A leucine in a loop of the target, a VOC family protein from Paracoccus, offered a hydrophobic foothold in an otherwise largely polar site. All three complementarity-determining regions (CDRs) of the starting nanobody reached it.

Target sequence: MKVEKPDPSSELIDHIHLRTANFDLSCPFYIAIFDAMGRGSALHKGRDWLEIGAFYLEQAEPTLRPSSIHLCFRARSRDEVEAFHREGLKAGGRDNGLPGLRDYHPGYYAAFLLDPDGNNIEAKFDERTDQDDL

Starting nanobody: EVQLVESGGGLVKPGGSLRLSCAASGFTFSSYAMAWFRQAPGKEREFVSAIIADGRTLYADSVKGRFTISRDNAKNSLYLQMNSLRAEDTAVYYCAAEDPSYYGGGSYYWGQGTLVTVSS

In silico complex, binder last:
């Protein structure tokens, strides 16, 4: 059995904290995409904040700019990537890239949506992980 | 260099059918995800349907069961069969191709659009 050595940078990001201009619009979007990717039970929320794992979303103060970022979430199948795109569109997202294979590396299956603040949100399934037995 | 040319739009009564075509050139058609979008007056452009390079199809909930997307890679053509048309389907319909090599997504080529009007 072959195991690749850990990349020293693989755990560098401790958490992500986004500020949204309109939590009433962003909250349903993030609930929908996390449910679509089978992670809805890990989500906690309050009146103007939401969290799941290392991801945090909160209502921005009126005078502050909302966050602007590209962020990629792991999907566990092509079906989760497609559900991410379908359910996110229903929940106020806008298309920014169809579910499909990308030329970035072999087996890179992904879709992209703009969240209500215009952030580029990606769901990616890495098909190379299905080829490895441990 | 990339060209997408839609045809087949027109006026149709509610409950009717229409078939849209898109002729593509300037890229390797079979390698691209192809899609239809539409834009109604005063509204943002919205996703309608897509067909991925491997043949899988996607539909917006509002058209699922009524519209069928298909492609003919030998003819570099994309199609949309629209059945059971409703007044809310009235829009300009755009053919789109997504460049799979663009990092970060969202790199579309667009056609000029074809108008579909559903009216009694």
């Amino acid at each position: 059995m072959k195991v690749e050595k850990p990349d020293p940078s693989s755990e560098l990001i401790d958490h992500i904290h986004l500020r949204t201009a309109n939590f009433d619009l962003s909250c349903p979007f993030y609930i929908a995409i996390f449910d679509a990717m089978g992670r809805g039970s890990a989500l906690h929320k309050g009146r103007d904040w939401l969290e799941i794992g290392a991801f945090y979303l909160e209502q921005a103060e009126p005078t502050l700019r909302p966050s602007s970022i590209h962020l990629c979430f792991r999907a566990r199948s092509r079906d989760e990537v497609e559900a991410f795109h379908r359910e996110g569109l229903k929940a106020g997202g806008r298309d920014n890239g169809l579910p499909g294979l990308r030329d970035y590396h072999p087996g890179y299956y992904a879709a992209f949506l703009l969240d209500p603040d215009g952030n580029n949100i990606e769901a990616k399934f890495d098909e190379r992980t299905d080829q490895d037995d441990l | 260099e990339v060209q997408l040319v839609e045809s087949g739009g027109g006026l149709v009564k509610p409950g009717g059918s229409l078939r849209l075509s898109c002729a593509a050139s300037g890229f390797t058609f079979s390698s691209y995800a192809m899609a239809w979008f539409r834009q109604a007056p005063g509204k943002e452009r919205e996703f309608v349907s897509a067909i991925i390079a491997d043949g899988r199809t996607l539909y917006a909930d509002s058209v699922k069961g009524r519209f069928t997307i298909s492609r003919d890679n030998a003819k570099n053509s994309l199609y949309l069969q629209m059945n059971s048309l409703r007044a809310e389907d009235t829009a300009v319909y755009y053919c789109a191709a997504e460049d799979p090599s663009y990092y970060g997504g969202g790199s579309y080529y667009w056609g000029q659009g074809t108008l579909v009007t559903v009216s009694s």

All structures and binding effects here were predicted by computation, not measured in a laboratory. Numbering runs sequentially along each chain, without an antibody scheme, and every mutation is in the binder.

That leucine, target L98, lay against binder A33, A50 and Y108. CDR3 made backbone hydrogen bonds to target N96, D103, Y104 and N120. Salt bridges joined binder E44 to target R94, binder R56 to target D79 and E82, and binder E98 to target R102. Each mutant was compared with the working design, the best one so far.

## Mutant 1: D54W and S101W

The D54W/S101W variant's predicted affinity decreased. In CDR2, D54 had no stable contact, whereas tryptophan lay against target R78, L101 and Y109. Position 101 touched target D103 either way. The added contacts did not explain the loss, and the starting design stayed.

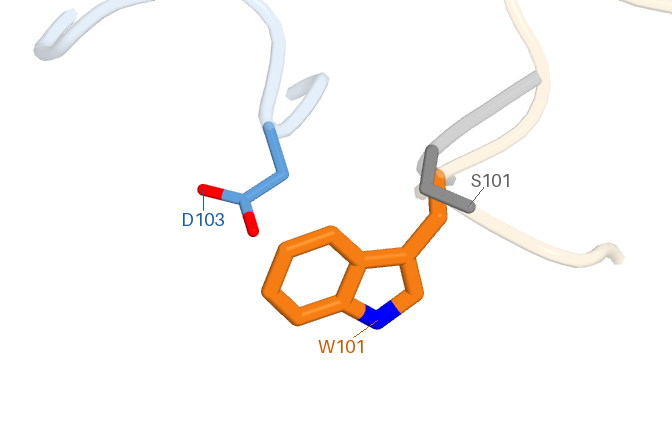
S101W beside target D103, with the old side chain gray, the new one orange and the target blue. These views use one predicted model apiece and draw its polar contacts as dashes; the text counts only contacts that most of the models share.

## Mutant 2: G106P

G106P was predicted to be strongly affinity-reducing. G106 in CDR3 had shared a backbone hydrogen bond with target N96, and the mutant could not be placed reliably on the target. Proline lacks an amide hydrogen and restricts the backbone, either of which could have disrupted that pairing.

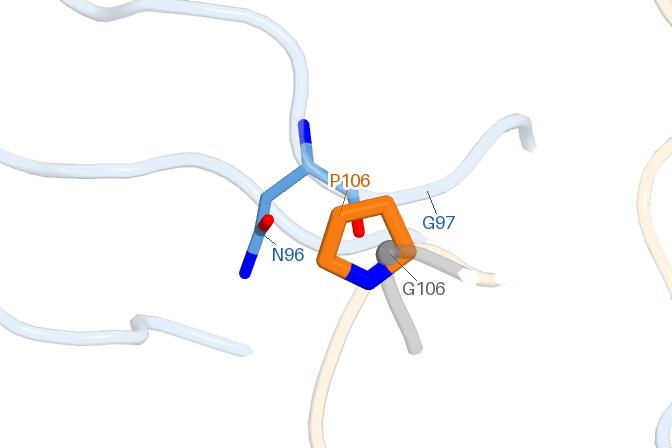
G106P with target N96 and G97.

## Mutant 3: A33P and I52S

Following A33P and I52S, the binder was expected to bind more tightly, and both were kept. P33 in CDR1 still rested on target L98, while S52 in CDR2 only grazed target P99 and Y109, giving up isoleucine's packing on P99. Binder F47 and L58 gained contact with target H85, and L58 with target R86, although binder E44 lost its salt bridge and A50 its packing. The binder may have settled toward the target helix, but neither mutation could be credited alone.

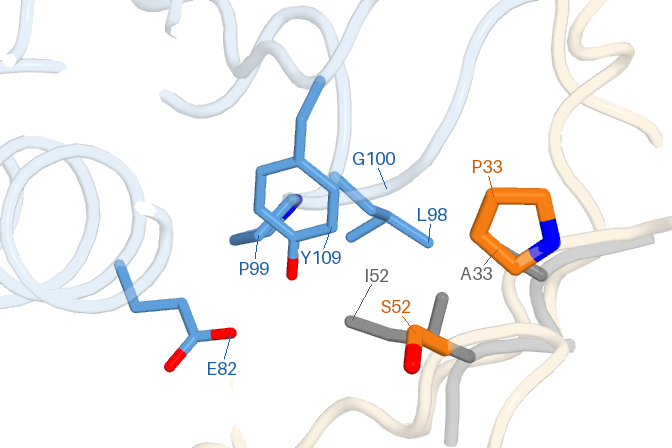
I52S and A33P with target E82, L98, P99, G100 and Y109.

## Mutant 4: G105Q

Variant G105Q behaved in the model as a severely compromised binder. G105 had only brushed target N96, Y104 and F112, yet glutamine left no dependable binding arrangement. There may have been little room for a side chain.

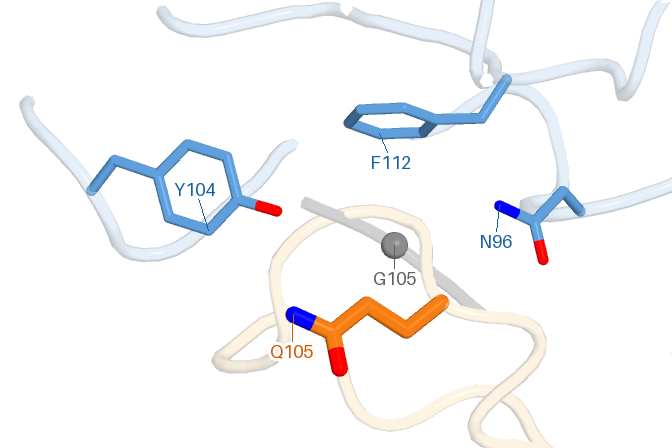
G105Q laid onto the earlier pose, near target N96, Y104 and F112.

## Mutant 5: S101K and Y102E

With S101K and Y102E introduced, the computed verdict was major impairment. S101 had leaned on target D103, and the Y102 backbone had bonded to target Y104. Lysine near an aspartate might look attractive, but the modelled complex became uncertain, leaving the cause unresolved.

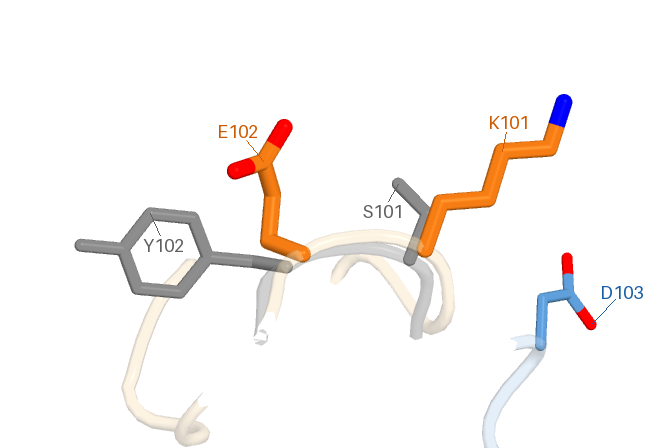
S101K and Y102E with target D103.

## Mutant 6: P100Q

The P100Q variant's predicted affinity fell sharply. P100 had met target D103 through both packing and a backbone hydrogen bond, and no convincing complex emerged with glutamine. The proline ring plausibly held CDR3 in shape for that pairing.

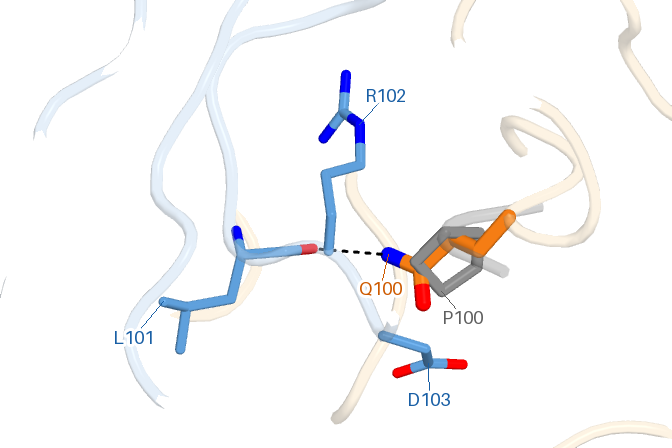
P100Q with target L101, R102 and D103.

## Mutant 7: A53S and D54E

A53S with D54E was computed to be affinity-enhancing, and both joined the working design. Position 53 made no lasting contact before or after. D54 by now formed a salt bridge with target R78, which E54 kept while also reaching target L101. Glutamate's extra methylene was a plausible reason, though it was not tested alone.

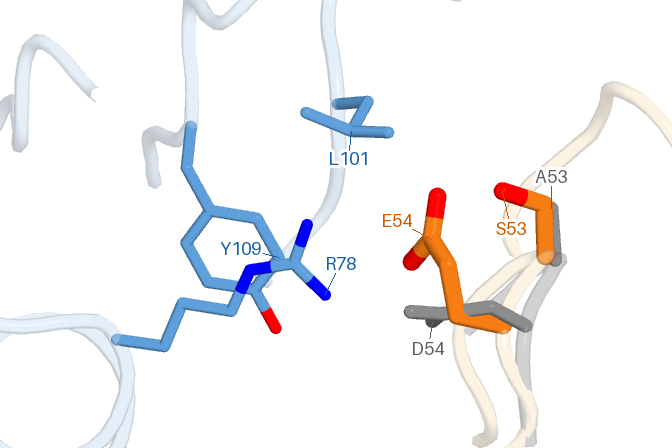
D54E and A53S with target R78, L101 and Y109.

## Mutant 8: G105M

Following G105M, the binder was expected to bind far less tightly. Glycine's light contact with target N96, Y104 and F112 again gave way to an uncertain placement. A hydrophobic side chain had now failed like a polar one, suggesting a need for glycine's size or backbone freedom.

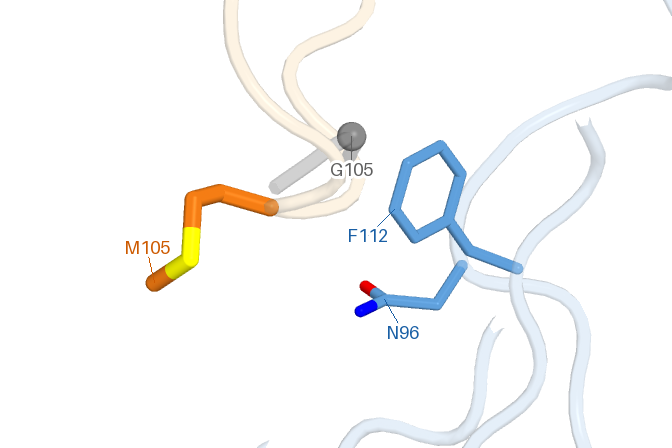
G105M with target N96 and F112.

## Mutant 9: S107L

Variant S107L behaved as an improved binder in the predictions and was carried forward. Neither serine nor leucine at this CDR3 position touched the target consistently, so the contacts did not explain the gain.

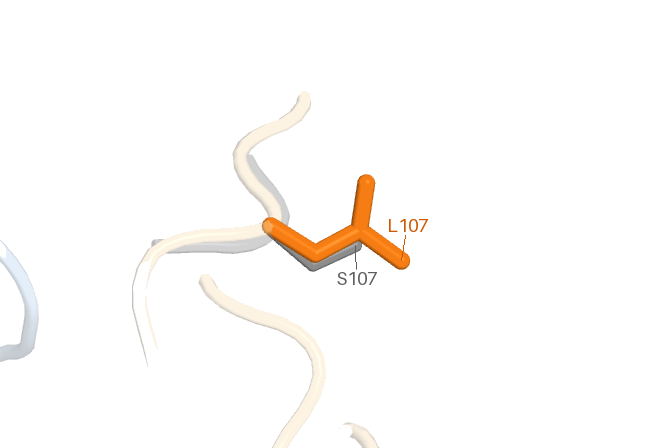
S107L, with no target residue close enough to be drawn.

## Mutant 10: S52L and Y102F

For S52L with Y102F, the predicted verdict was severe impairment. L52 pressed on target P99, which serine had only skimmed, and F102 kept the backbone bond to target Y104. However, binder E54 lost target L101, and binder L58 lost target H85 and R86. Bulk at 52 may have undone the helix contacts gained in mutant 3, although Y102F could also have contributed.

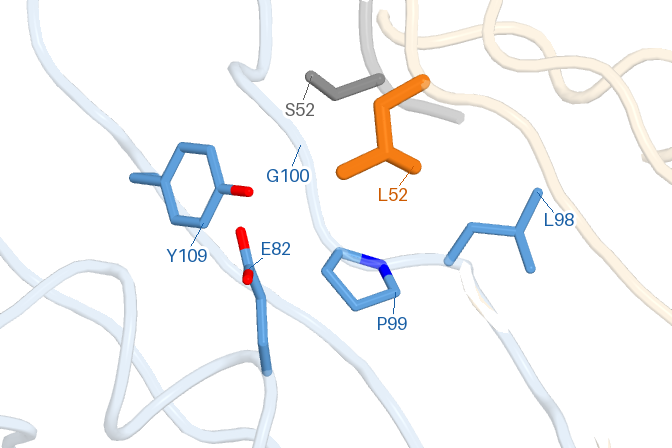
S52L with target E82, L98, P99, G100 and Y109.

## Mutant 11: P100S and S101N

The P100S/S101N variant's computed affinity dropped steeply. S100 kept the backbone bond to target D103 and traded proline's packing for another hydrogen bond, while position 101 still touched D103. Binder A50 regained target L98 and binder R56 escaped the like charge of target R78, but binder F47 and E54 lost target H85 and L101, respectively. An extra hydrogen bond perhaps could not replace proline's rigidity.

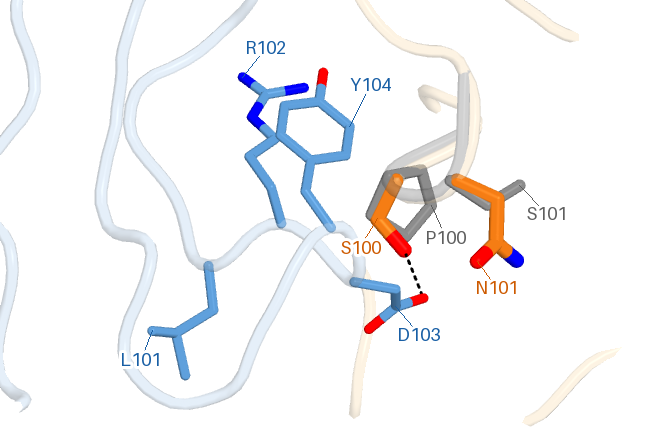
P100S and S101N with target L101, R102, D103 and Y104.

## Mutant 12: P100K and G106L

P100K with G106L was modelled as strongly affinity-reducing. The original residues had paired with the backbones of target D103 and N96, and the mutant found no trustworthy fit. Both positions had already resisted single mutations, so either could have been responsible.

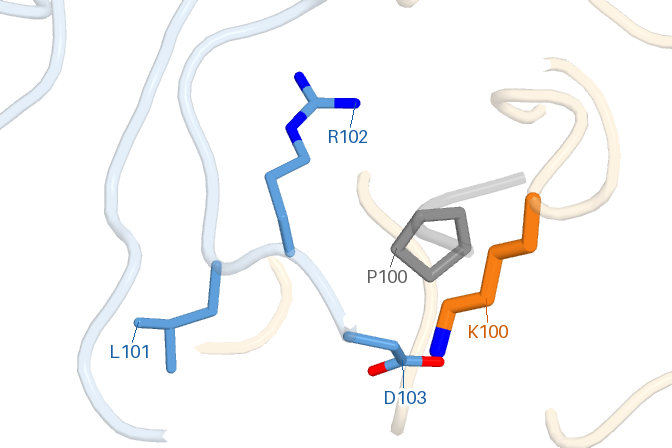
P100K laid onto the earlier pose, near target L101, R102 and D103.

## Mutant 13: P33T and Y103M

Following P33T and Y103M, the binder was predicted to hold the target much less tightly. T33 still met target L98, and M103 still met target Y104. Binder A50 replaced A35 against target L98, and binder F47 lost target H85. These modest shifts did not readily explain so large a loss.

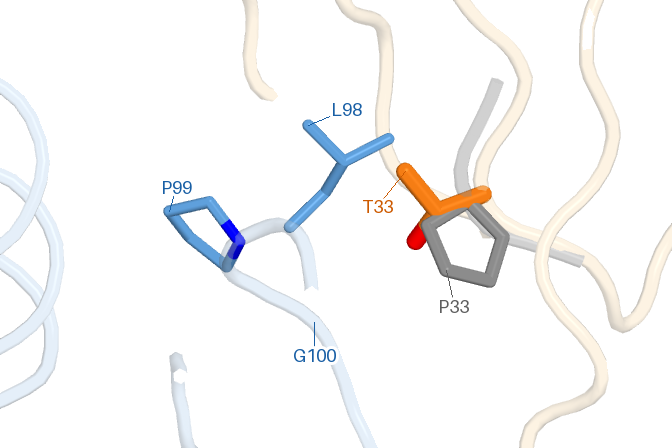
P33T with target L98, P99 and G100.

## Mutant 14: E54D and Y108A

Variant E54D/Y108A behaved computationally as a badly compromised binder. E54 had engaged target R78 and L101. Y108 had hydrogen-bonded to target D95 and to the backbone of target G97 and L98, also lying against those two. The mutant had no reliable placement. Earlier working designs had tolerated D54, so losing tyrosine's ring and hydroxyl was the likelier cause.

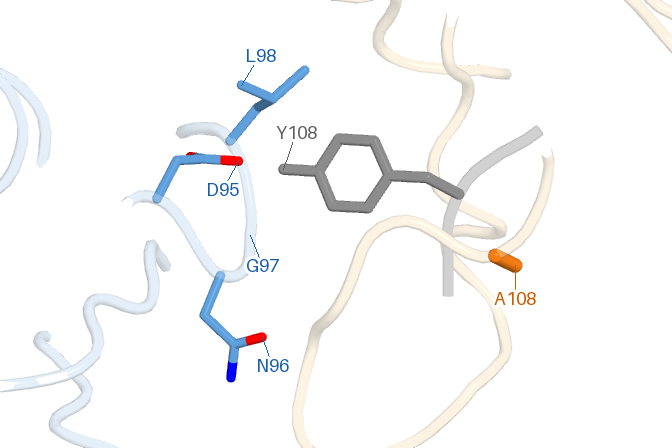
Y108A with target D95, N96, G97 and L98.

## Mutant 15: S31D and Y108A

With S31D and Y108A introduced, the modelled verdict was heavy impairment. S31 in CDR1 had no persistent contact to lose, whereas alanine again removed the tyrosine's network, and the complex was again uncertain. This strengthened the case for Y108 without isolating it.

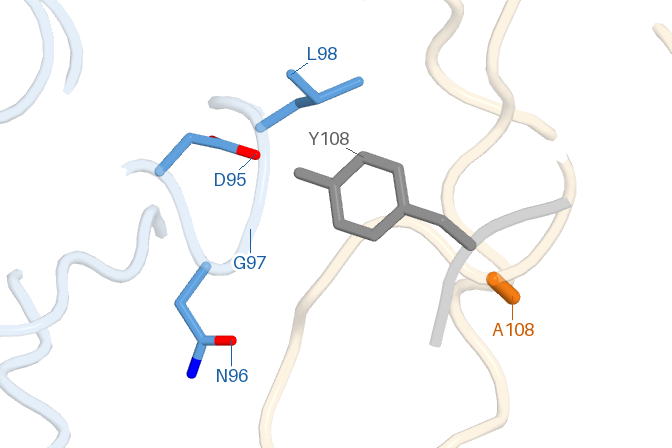
Y108A laid onto the earlier pose, near target D95, N96, G97 and L98.

## Mutant 16: S52N and Y103I

The S52N/Y103I variant's predicted affinity was roughly maintained, and the working design stayed. Where serine had made glancing contact, N52 hydrogen-bonded to target Y109 and the P99 backbone and rested on target G100. I103 preserved packing against target Y104. Binder E54 lost its salt bridge to target R78, possibly offsetting the new bonds.

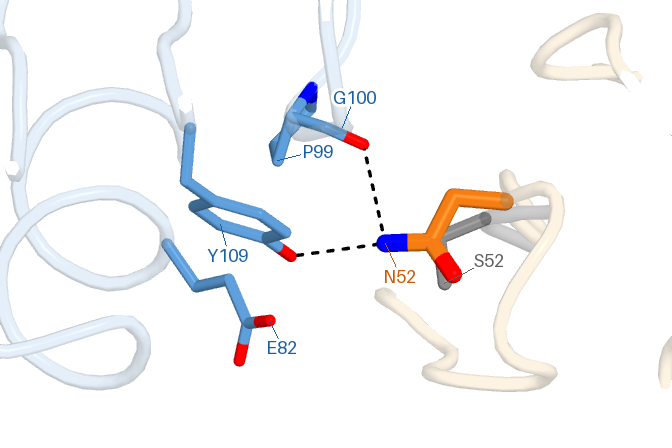
S52N with target E82, P99, G100 and Y109.

## The final design

The best design was mutant 9, carrying A33P, I52S, A53S, D54E and S107L. It was predicted to bind far better than the start, with a confidently modelled interface.

Final sequence: EVQLVESGGGLVKPGGSLRLSCAASGFTFSSYPMAWFRQAPGKEREFVSAISSEGRTLYADSVKGRFTISRDNAKNSLYLQMNSLRAEDTAVYYCAAEDPSYYGGGLYYWGQGTLVTVSS

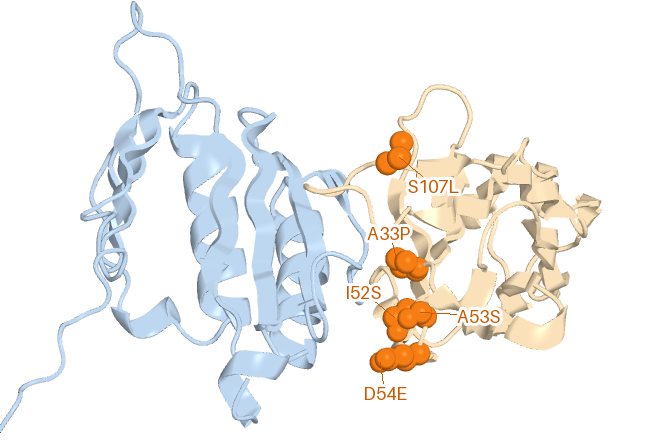
The final complex, with the target pale blue, the binder pale orange and side chains that differ from the start as orange spheres.

The predictions favored a CDR3 able to follow the target from D95 to Y104, with proline at binder position 100, glycines at 105 and 106, and probably tyrosine at 108. Leucine was preferred to serine at binder 107, for reasons the contacts did not reveal.

Paired mutations pointed more tentatively to binder P33 against target L98, a small or polar residue at binder 52, and binder E54 reaching target R78 and L101. Binder F47 and L58 supplied hydrophobic packing on the target helix, and binder E44, R56, D61 and E98 supplied salt bridges, though none of these six was mutated.

Above all, the predictions argued against replacing binder P100, G105 or G106, and against adding bulk or hydrogen bonds at the expense of existing contacts.